Q: What chemical problem does a site on this target pose?

A: The target is a four helix bundle protein from Rubinisphaera. Helical surfaces set oily side chains close to charged ones, so a binder, here a nanobody, has to cover the former without stranding the latter away from water. All the structures and effects described come from computation, not from experiment.

Q: These are the starting sequences.

Target: MRVIRLVSAMSDDMVSHVIKKQLLRSGTSVAANFREASRARSDAEFISKLGIVEQELDETLLWFELIVESKLIPHDRISELMKEADELLSIVVSAVIATKKRMK

Nanobody: EVQLVESGGGLVQPGGSLRLSCAASGFNIALFNMAWFRQAPGKEREFVAESRPGKPTNYGASVVGRFTMSRDDSKNTVYLQMNSLRAEDTAVYYCAAKLVINPSGEYDYWGQGTLVTVSS

Predicted complex (target, then binder):
């Protein structure tokens, strides 16, 4: 939801179109894979799906960094989204570590 | 199928203690904000406690200092330790869950509740 509102605020030049498309893809992939991990039927599936979430979060953060470097929108507007992504990444990492510990 | 099943409710004397459990199935609580709510007869549902992964637990003003919420991810279970119970703590206690990425204030899953009665 917030990714869609951010993309809508970006300019329509060629650079903005590339970033908008990639951010929407990576952000929706995070949400979809996170929901799949939440319903995982095994620890192996849980870790596998969270690995995908981690990869897509890293990509989403990259696109946020490019937006900041390109000055396409004000820093303060994007900083909340970057904080949310970092917090979610911490949850994913902690959940994977705890699950791997349990599997011993 | 997603289920939250509360247990541990019962009759207890004022000043006593009870420990409630909420066993989750069909999802992994590691990805969820978990909460306890309560509803006394004739009153609106009241927030008791919320545990967000990696964050300090938040408590309702009426229970802070007396109740402790904890989670055991290995058993997929959350607990509510209730100490120094009072008559006004009498209510049906509900366990609730929402995915950490859910932006709404609404919880997605609710248990059926467990009754706690504090009476001499």
């Amino acid at each position: 939801m917030r990714v869609i509102r951010l993309v809508s605020a970006m300019s329509d030049d060629m650079v903005s179109h590339v970033i908008k498309k990639q951010l929407l893809r990576s952000g929706t992939s995070v949400a979809a894979n996170f929901r799949e991990a939440s319903r995982a039927r095994s620890d192996a599936e849980f870790i596998s799906k969270l690995g995908i979430v981690e990869q897509e979060l890293d990509e989403t953060l990259l696109w946020f960094e490019l937006i900041v470097e390109s000055k396409l929108i004000p820093h303060d507007r994007i900083s909340e989204l970057m904080k949310e992504a970092d917090e979610l990444l911490s949850i994913v990492v902690s959940a994977v570590i705890a699950t791997k510990k349990r599997m011993k | 199928e997603v289920q939250l099943v509360e247990s541990g409710g019962g009759l207890v004397q004022p000043g006593g203690s009870l420990r409630l459990s909420c066993a989750a199935s069909g999802f992994n609580i590691a990805l969820f904000n978990m909460a306890w709510f309560r509803q006394a007869p004739g009153k609106e549902r009241e927030f008791v406690a919320e545990s967000r992964p990696g964050k300090p637990t938040n408590y309702g003003a009426s229970v802070v200092g007396r109740f402790t919420m904890s989670r055991d991810d290995s058993k997929n279970t959350v607990y509510l330790q209730m100490n120094s119970l009072r008559a006004e703590d009498t209510a049906v206690y509900y366990c609730a869950a929402k995915l950490v990425i859910n932006p709404s204030g609404e919880y997605d899953y609710w248990g059926q509740g467990t009754l706690v009665t504090v009476s001499s």

How do the two fit together?

A: The prediction settles on no reliable arrangement. This nanobody is the first template, meaning the best design so far, on which each mutant is built. Mutations are always in the nanobody, and numbering runs sequentially along each chain, without an antibody scheme.

Q: What's the predicted binding outcome of Leu99 to Asn?

A: A reduction. An oily side chain in the CDR3 loop becomes a polar amide. Neither version docks convincingly, so no particular contact can be blamed.

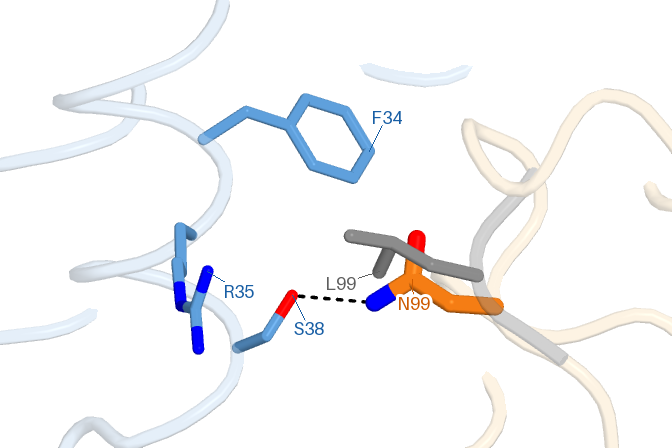
Leu99 to Asn near target Phe34, Arg35 and Ser38, with the old side chain gray, the new one orange and target residues blue. In every panel, a dashed line is a polar contact in that particular model; the text goes by what most predictions agree on, which may be fewer bonds.

Q: Do Asn28 to Ser, Leu31 to Gly and Tyr109 to Arg make this binder stickier to the target?

A: No, less sticky, by prediction. Two CDR1 side chains shrink and CDR3 gains a positive charge. The placement remains uncertain, and the three effects can't be separated.

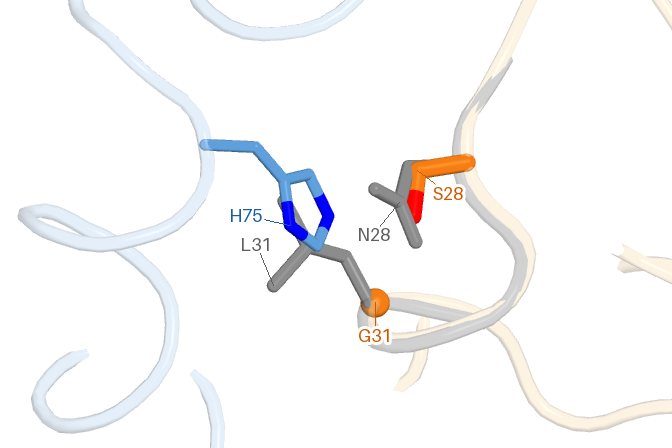
Leu31 to Gly and Asn28 to Ser, with target His75 and the old binder laid onto the new pose.

Q: How's binding affected by Val100 to Lys?

A: Negatively, in the model. A compact hydrophobic residue in CDR3 becomes long and charged, but there is no dependable interface to explain the loss.

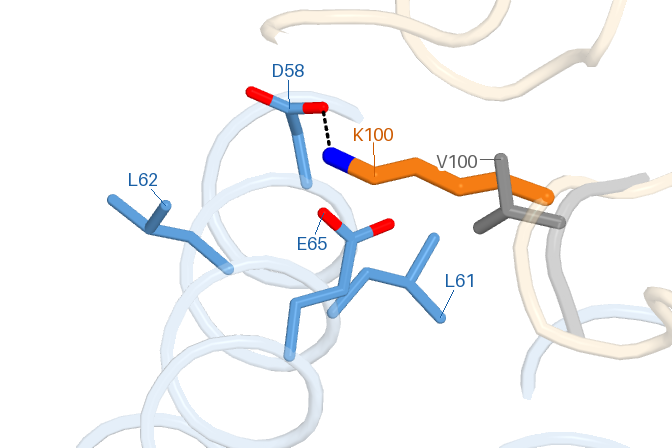
Val100 to Lys near target Asp58, Leu61, Leu62 and Glu65, with the old binder laid onto the new pose.

Q: What comes of Asn28 to Ile, Leu99 to Asp and Ile101 to Trp together?

A: A reduction in predicted binding. CDR1 loses an amide while CDR3 acquires an acid and a bulky ring. Docking is still unresolved, so the cause is too, and the starting sequence remains the template.

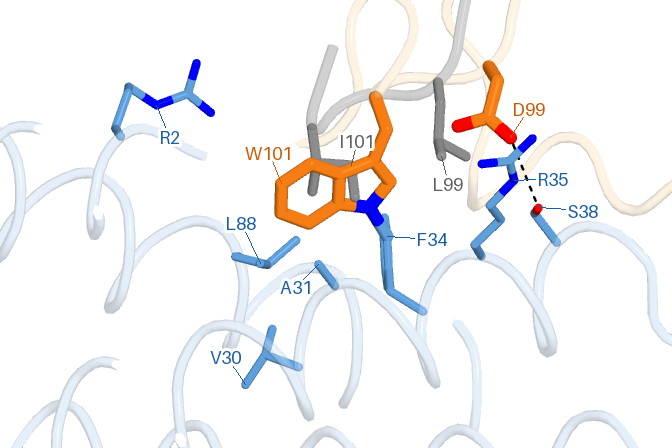
Ile101 to Trp and Leu99 to Asp near target Ala31, Phe34, Arg35 and Leu88.

Q: Does Gly54 to Leu make the binder stickier?

A: Yes, it's predicted to be stickier. A defined pose now appears, with Leu54 in CDR2 resting against the target's Ser90 and Ile91. Glycine has no side chain to offer, so leucine plausibly supplies a hydrophobic foothold on that helix. This mutant becomes the template.

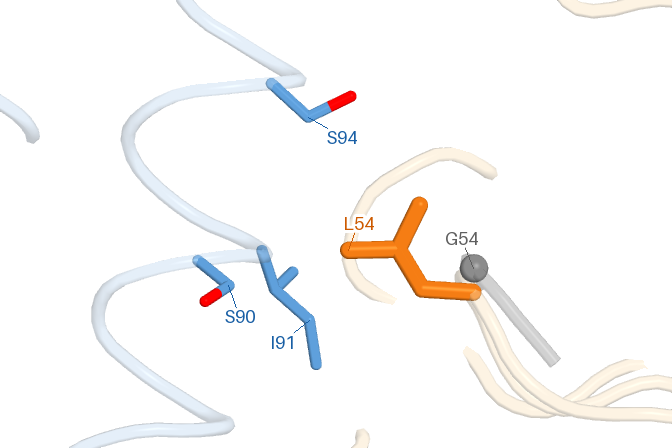
Gly54 to Leu beside target Ser90, Ile91 and Ser94.

Q: How's binding affected by Ala30 to Gly, Leu31 to Phe and Pro53 to Ile?

A: Very negatively, as modelled, and the defined pose is lost. In the template, Ala30 touches the target's Ala95, Pro53 meets its Ile91, and Leu31 nestles among its Phe34, Ala37, Ser38, Phe46 and Leu50. A ring may not fit that pocket, though lost packing at 30 or a looser loop without proline could also be responsible.

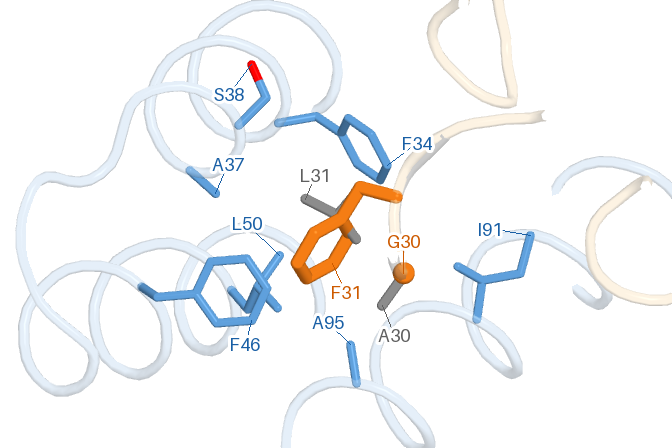
Leu31 to Phe and Ala30 to Gly near target Phe34, Phe46 and Ala95, with the mutant laid onto the template's pose.

Q: What's the binding outcome of Ala30 to Met?

A: A predicted improvement. Alanine reaches only the target's Ala95, whereas methionine also reaches its Phe46. The long, flexible side chain seems to fill spare hydrophobic space between two helices. Nearby, the binder's Asn28 gains a backbone-to-backbone hydrogen bond with target Ser38. Met30 joins Leu54 in the template.

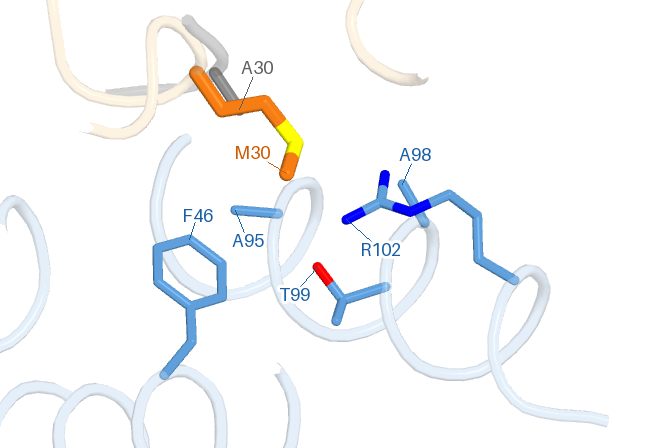
Ala30 to Met with target Phe46, Ala95, Ala98, Thr99 and Arg102.

Q: Is the binder stickier with Asn28 to Ser?

A: No, it's expected to be less sticky. Serine still lies against the target's Phe46, but the backbone hydrogen bond to its Ser38 disappears. Since the side chain doesn't make that bond itself, asparagine may help by shaping the loop.

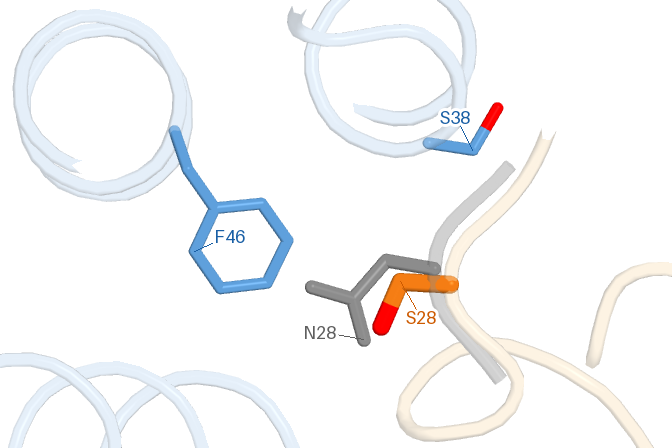
Asn28 to Ser beside target Ser38 and Phe46.

Q: How's binding affected by Asn58 to Thr?

A: It isn't, really, according to the prediction. Neither residue at this CDR2 position keeps up a contact with the target, which fits an indifferent result. The template retains Asn58.

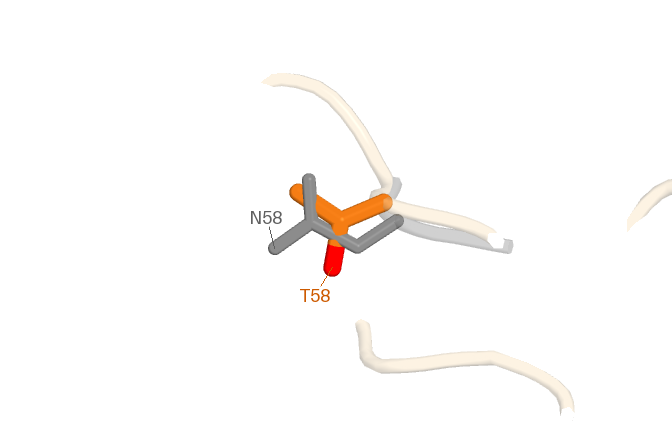
Asn58 to Thr, with no target residue close enough to be drawn.

Q: What's the outcome of Leu54 to Lys?

A: A large reduction in computed binding. Leucine in the current template lies across the target's Ser90, Ile91 and Ser94. Lysine keeps the first two contacts and hydrogen bonds to Ser94, which looks like a fair exchange. The likely trouble is that partly burying a charge costs more than a bond to a neutral hydroxyl repays.

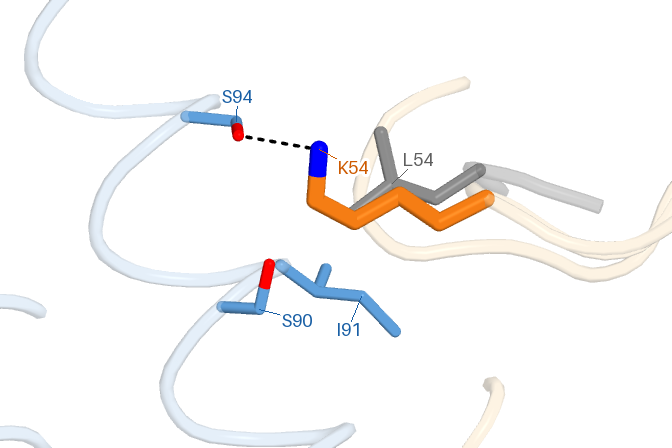
Leu54 to Lys against target Ser90, Ile91 and Ser94.

Q: Do Phe32 to Asn, Gly105 to Ala and Asp108 to Glu make it stickier?

A: Yes, stickier in the prediction. In CDR1, Phe32 merely leans on the target's Ser38, while Asn32 hydrogen bonds to it, and the binder's Asn28 now nestles against that serine too. In CDR3, Asp108 has no lasting partner, but glutamate, one carbon longer, forms a salt bridge with target Arg35. Position 105 makes no persistent contact either way. Both new polar links are plausible contributors, but no mutation can be credited alone. All three enter the template.

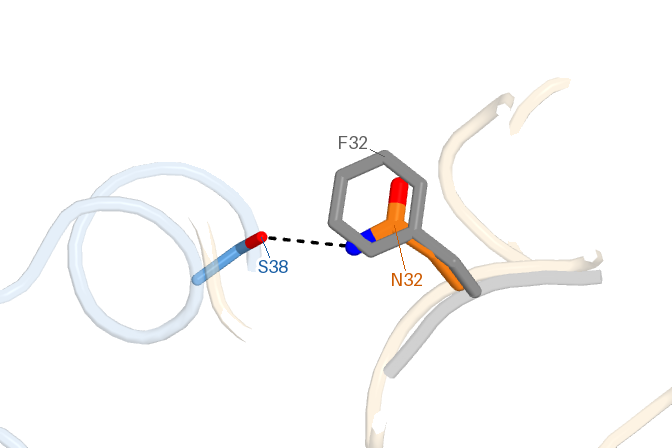
Phe32 to Asn beside target Ser38.

Q: How's binding affected by Ser104 to Gly?

A: Negatively, the model says. Neither residue stays in touch with the target, so contacts don't explain it. Glycine might make CDR3 floppier, but that is conjecture.

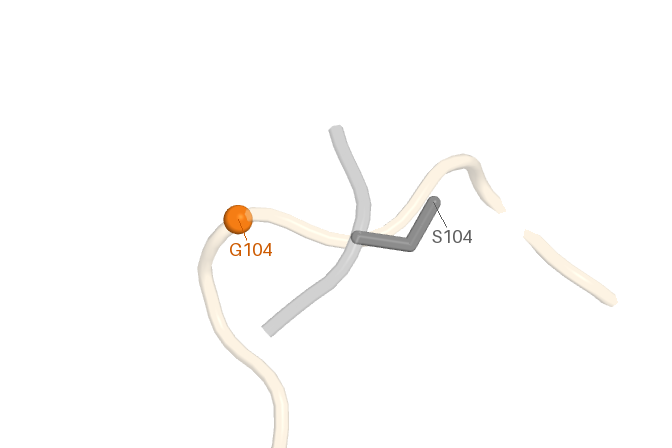
Ser104 to Gly, with the old binder laid onto the new pose and no target residue near enough to draw.

Q: What's the binding outcome of Pro53 to Val, Leu99 to Gln and Glu108 to Trp?

A: A large predicted reduction. Valine preserves proline's contact with the target's Ile91. However, Leu99 sits against target Phe34 and Arg35, and glutamine only grazes the arginine. Trp108 gives up the salt bridge to that same arginine and finds no regular partner. Losing both packing and charge pairing there probably matters, though each mutation's share is unknown.

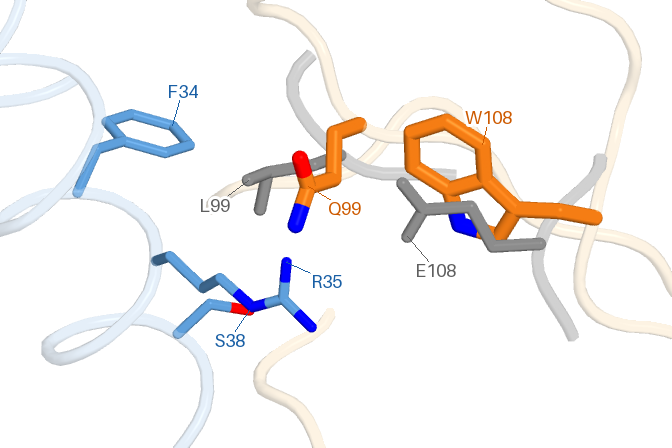
Leu99 to Gln and Glu108 to Trp near target Phe34, Arg35 and Ser38.

Q: Does Asn28 to Thr make the binder stickier?

A: No, far less sticky, as computed. Threonine keeps the backbone hydrogen bond to the target's Ser38 and the packing against its Ser38 and Phe46. The visible loss is elsewhere, as the binder's Leu31 parts from target Leu50. As with serine, replacing asparagine may subtly reshape CDR1, though the contacts hardly account for so large a drop.

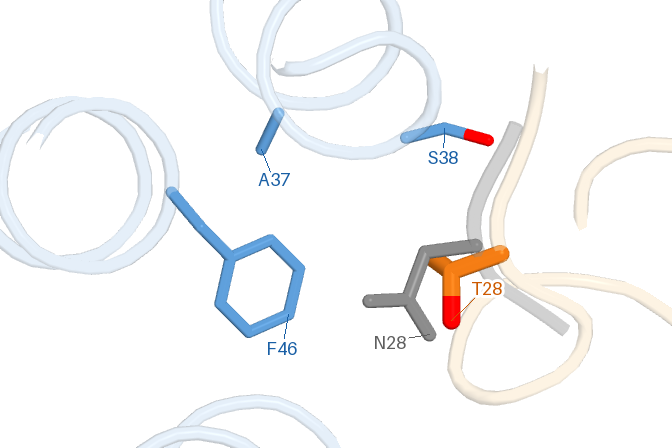
Asn28 to Thr beside target Ala37, Ser38 and Phe46.

Q: How's binding affected by Gly26 to Ser, Asn28 to Phe and Ile101 to His?

A: Very negatively, by prediction. Gly26 brushes the target's Ser38 and Arg39, and serine brushes only the arginine. Phe28 retains the backbone bond to target Ser38 and the contact with Phe46, but its packing shifts from Ser38 to Ala40. Ile101 fits against the target's Ala31, Phe34 and Leu88, and the more polar histidine loses Ala31. The binder's Asp73 gains a backbone hydrogen bond to target Arg102, without rescuing the mutant. A disturbed CDR1 or poorer hydrophobic fit in CDR3 could each be the cause.

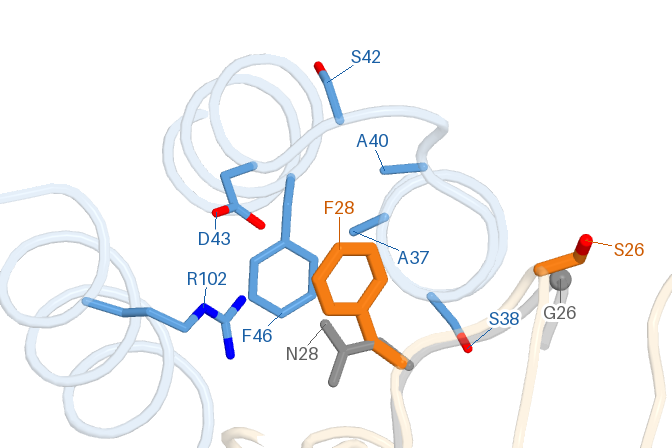
Asn28 to Phe and Gly26 to Ser near target Ser38, Ala40, Phe46 and Arg102.

Q: What results from Leu31 to Tyr, Glu108 to Trp and Tyr109 to Val?

A: A large reduction in modelled binding, with no trustworthy pose left. The mutations remove the leucine from its pocket by the target's Phe34 and Phe46, the salt bridge to its Arg35, and Tyr109's hydrogen bond to its Arg39. Both mutants with a ring at 31 lose the pose, which suggests crowding, but both carry other changes.

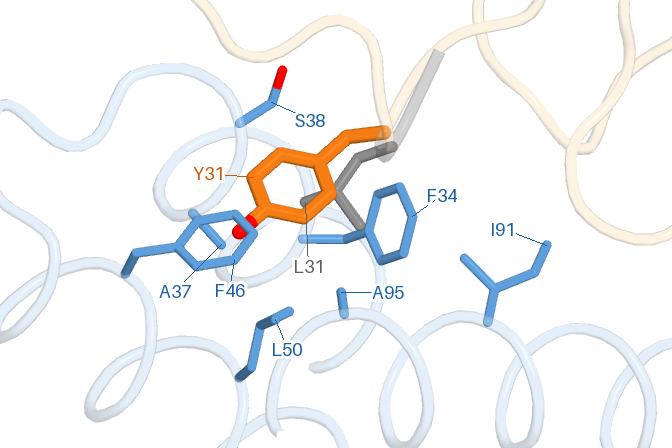
Leu31 to Tyr near target Phe34, Phe46 and Leu50, with the mutant laid onto the template's pose.

Q: Does Tyr109 to Glu make it stickier?

A: No, it's predicted to be about equally sticky. Tyrosine hydrogen bonds to the target's Arg39, whereas glutamate makes only glancing contact and no salt bridge. That hydrogen bond may be worth little, or loose charge attraction may make up for it. Tyr109 stays.

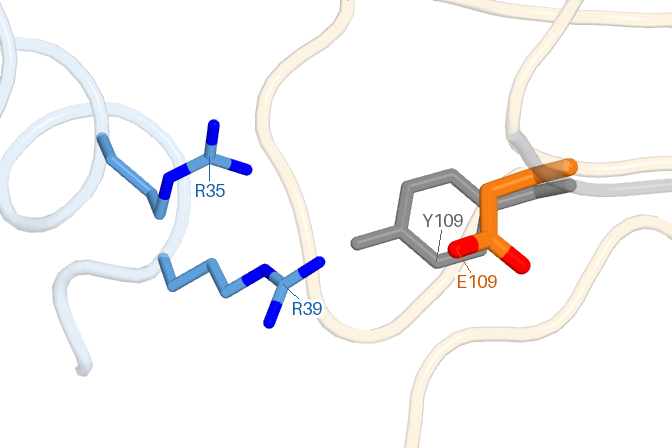
Tyr109 to Glu near target Arg35 and Arg39.

Q: Which design is best overall?

A: The template carrying Ala30 to Met, Phe32 to Asn, Gly54 to Leu, Gly105 to Ala and Asp108 to Glu. Its predicted binding is far better than the starting nanobody's, although its modelled interface earns only moderate confidence.

Its sequence is: EVQLVESGGGLVQPGGSLRLSCAASGFNIMLNNMAWFRQAPGKEREFVAESRPLKPTNYGASVVGRFTMSRDDSKNTVYLQMNSLRAEDTAVYYCAAKLVINPSAEYEYWGQGTLVTVSS

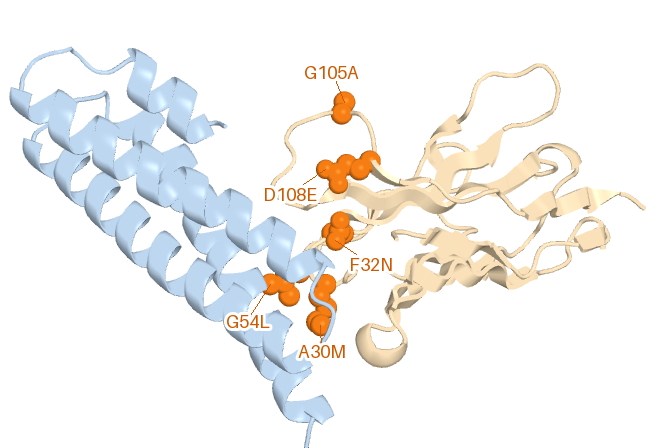
The whole final complex, with the target pale blue, the binder pale orange and side chains that differ from the start as orange spheres.

Q: What does this target want from a binder?

A: The predictions favor nonpolar, mostly aliphatic side chains over the patch formed by the target's Phe34, Phe46, Leu50, Leu88, Ile91 and Ala95. On the binder, Leu31 fills the pocket, Met30 spans target Phe46 and Ala95, Pro53 and Leu54 cover Ile91, and Leu99, Val100 and Ile101 gather around Phe34.

Around that patch, they favor well-placed polar partners. The binder's Asn28 and Asn32 engage target Ser38, through backbone and side chain. Its Glu108 pairs with target Arg35 and its Lys55 with target Glu87, although neither salt bridge is tested in isolation. Binder positions 58 and 109 tolerate threonine and glutamate respectively.

They disfavor lysine at binder positions 54 and 100, polar replacements for Leu99, glycine at 104 and every replacement tried for Asn28. Aromatic rings at 31 and tryptophan at 108 also look risky, on evidence from combined mutations only.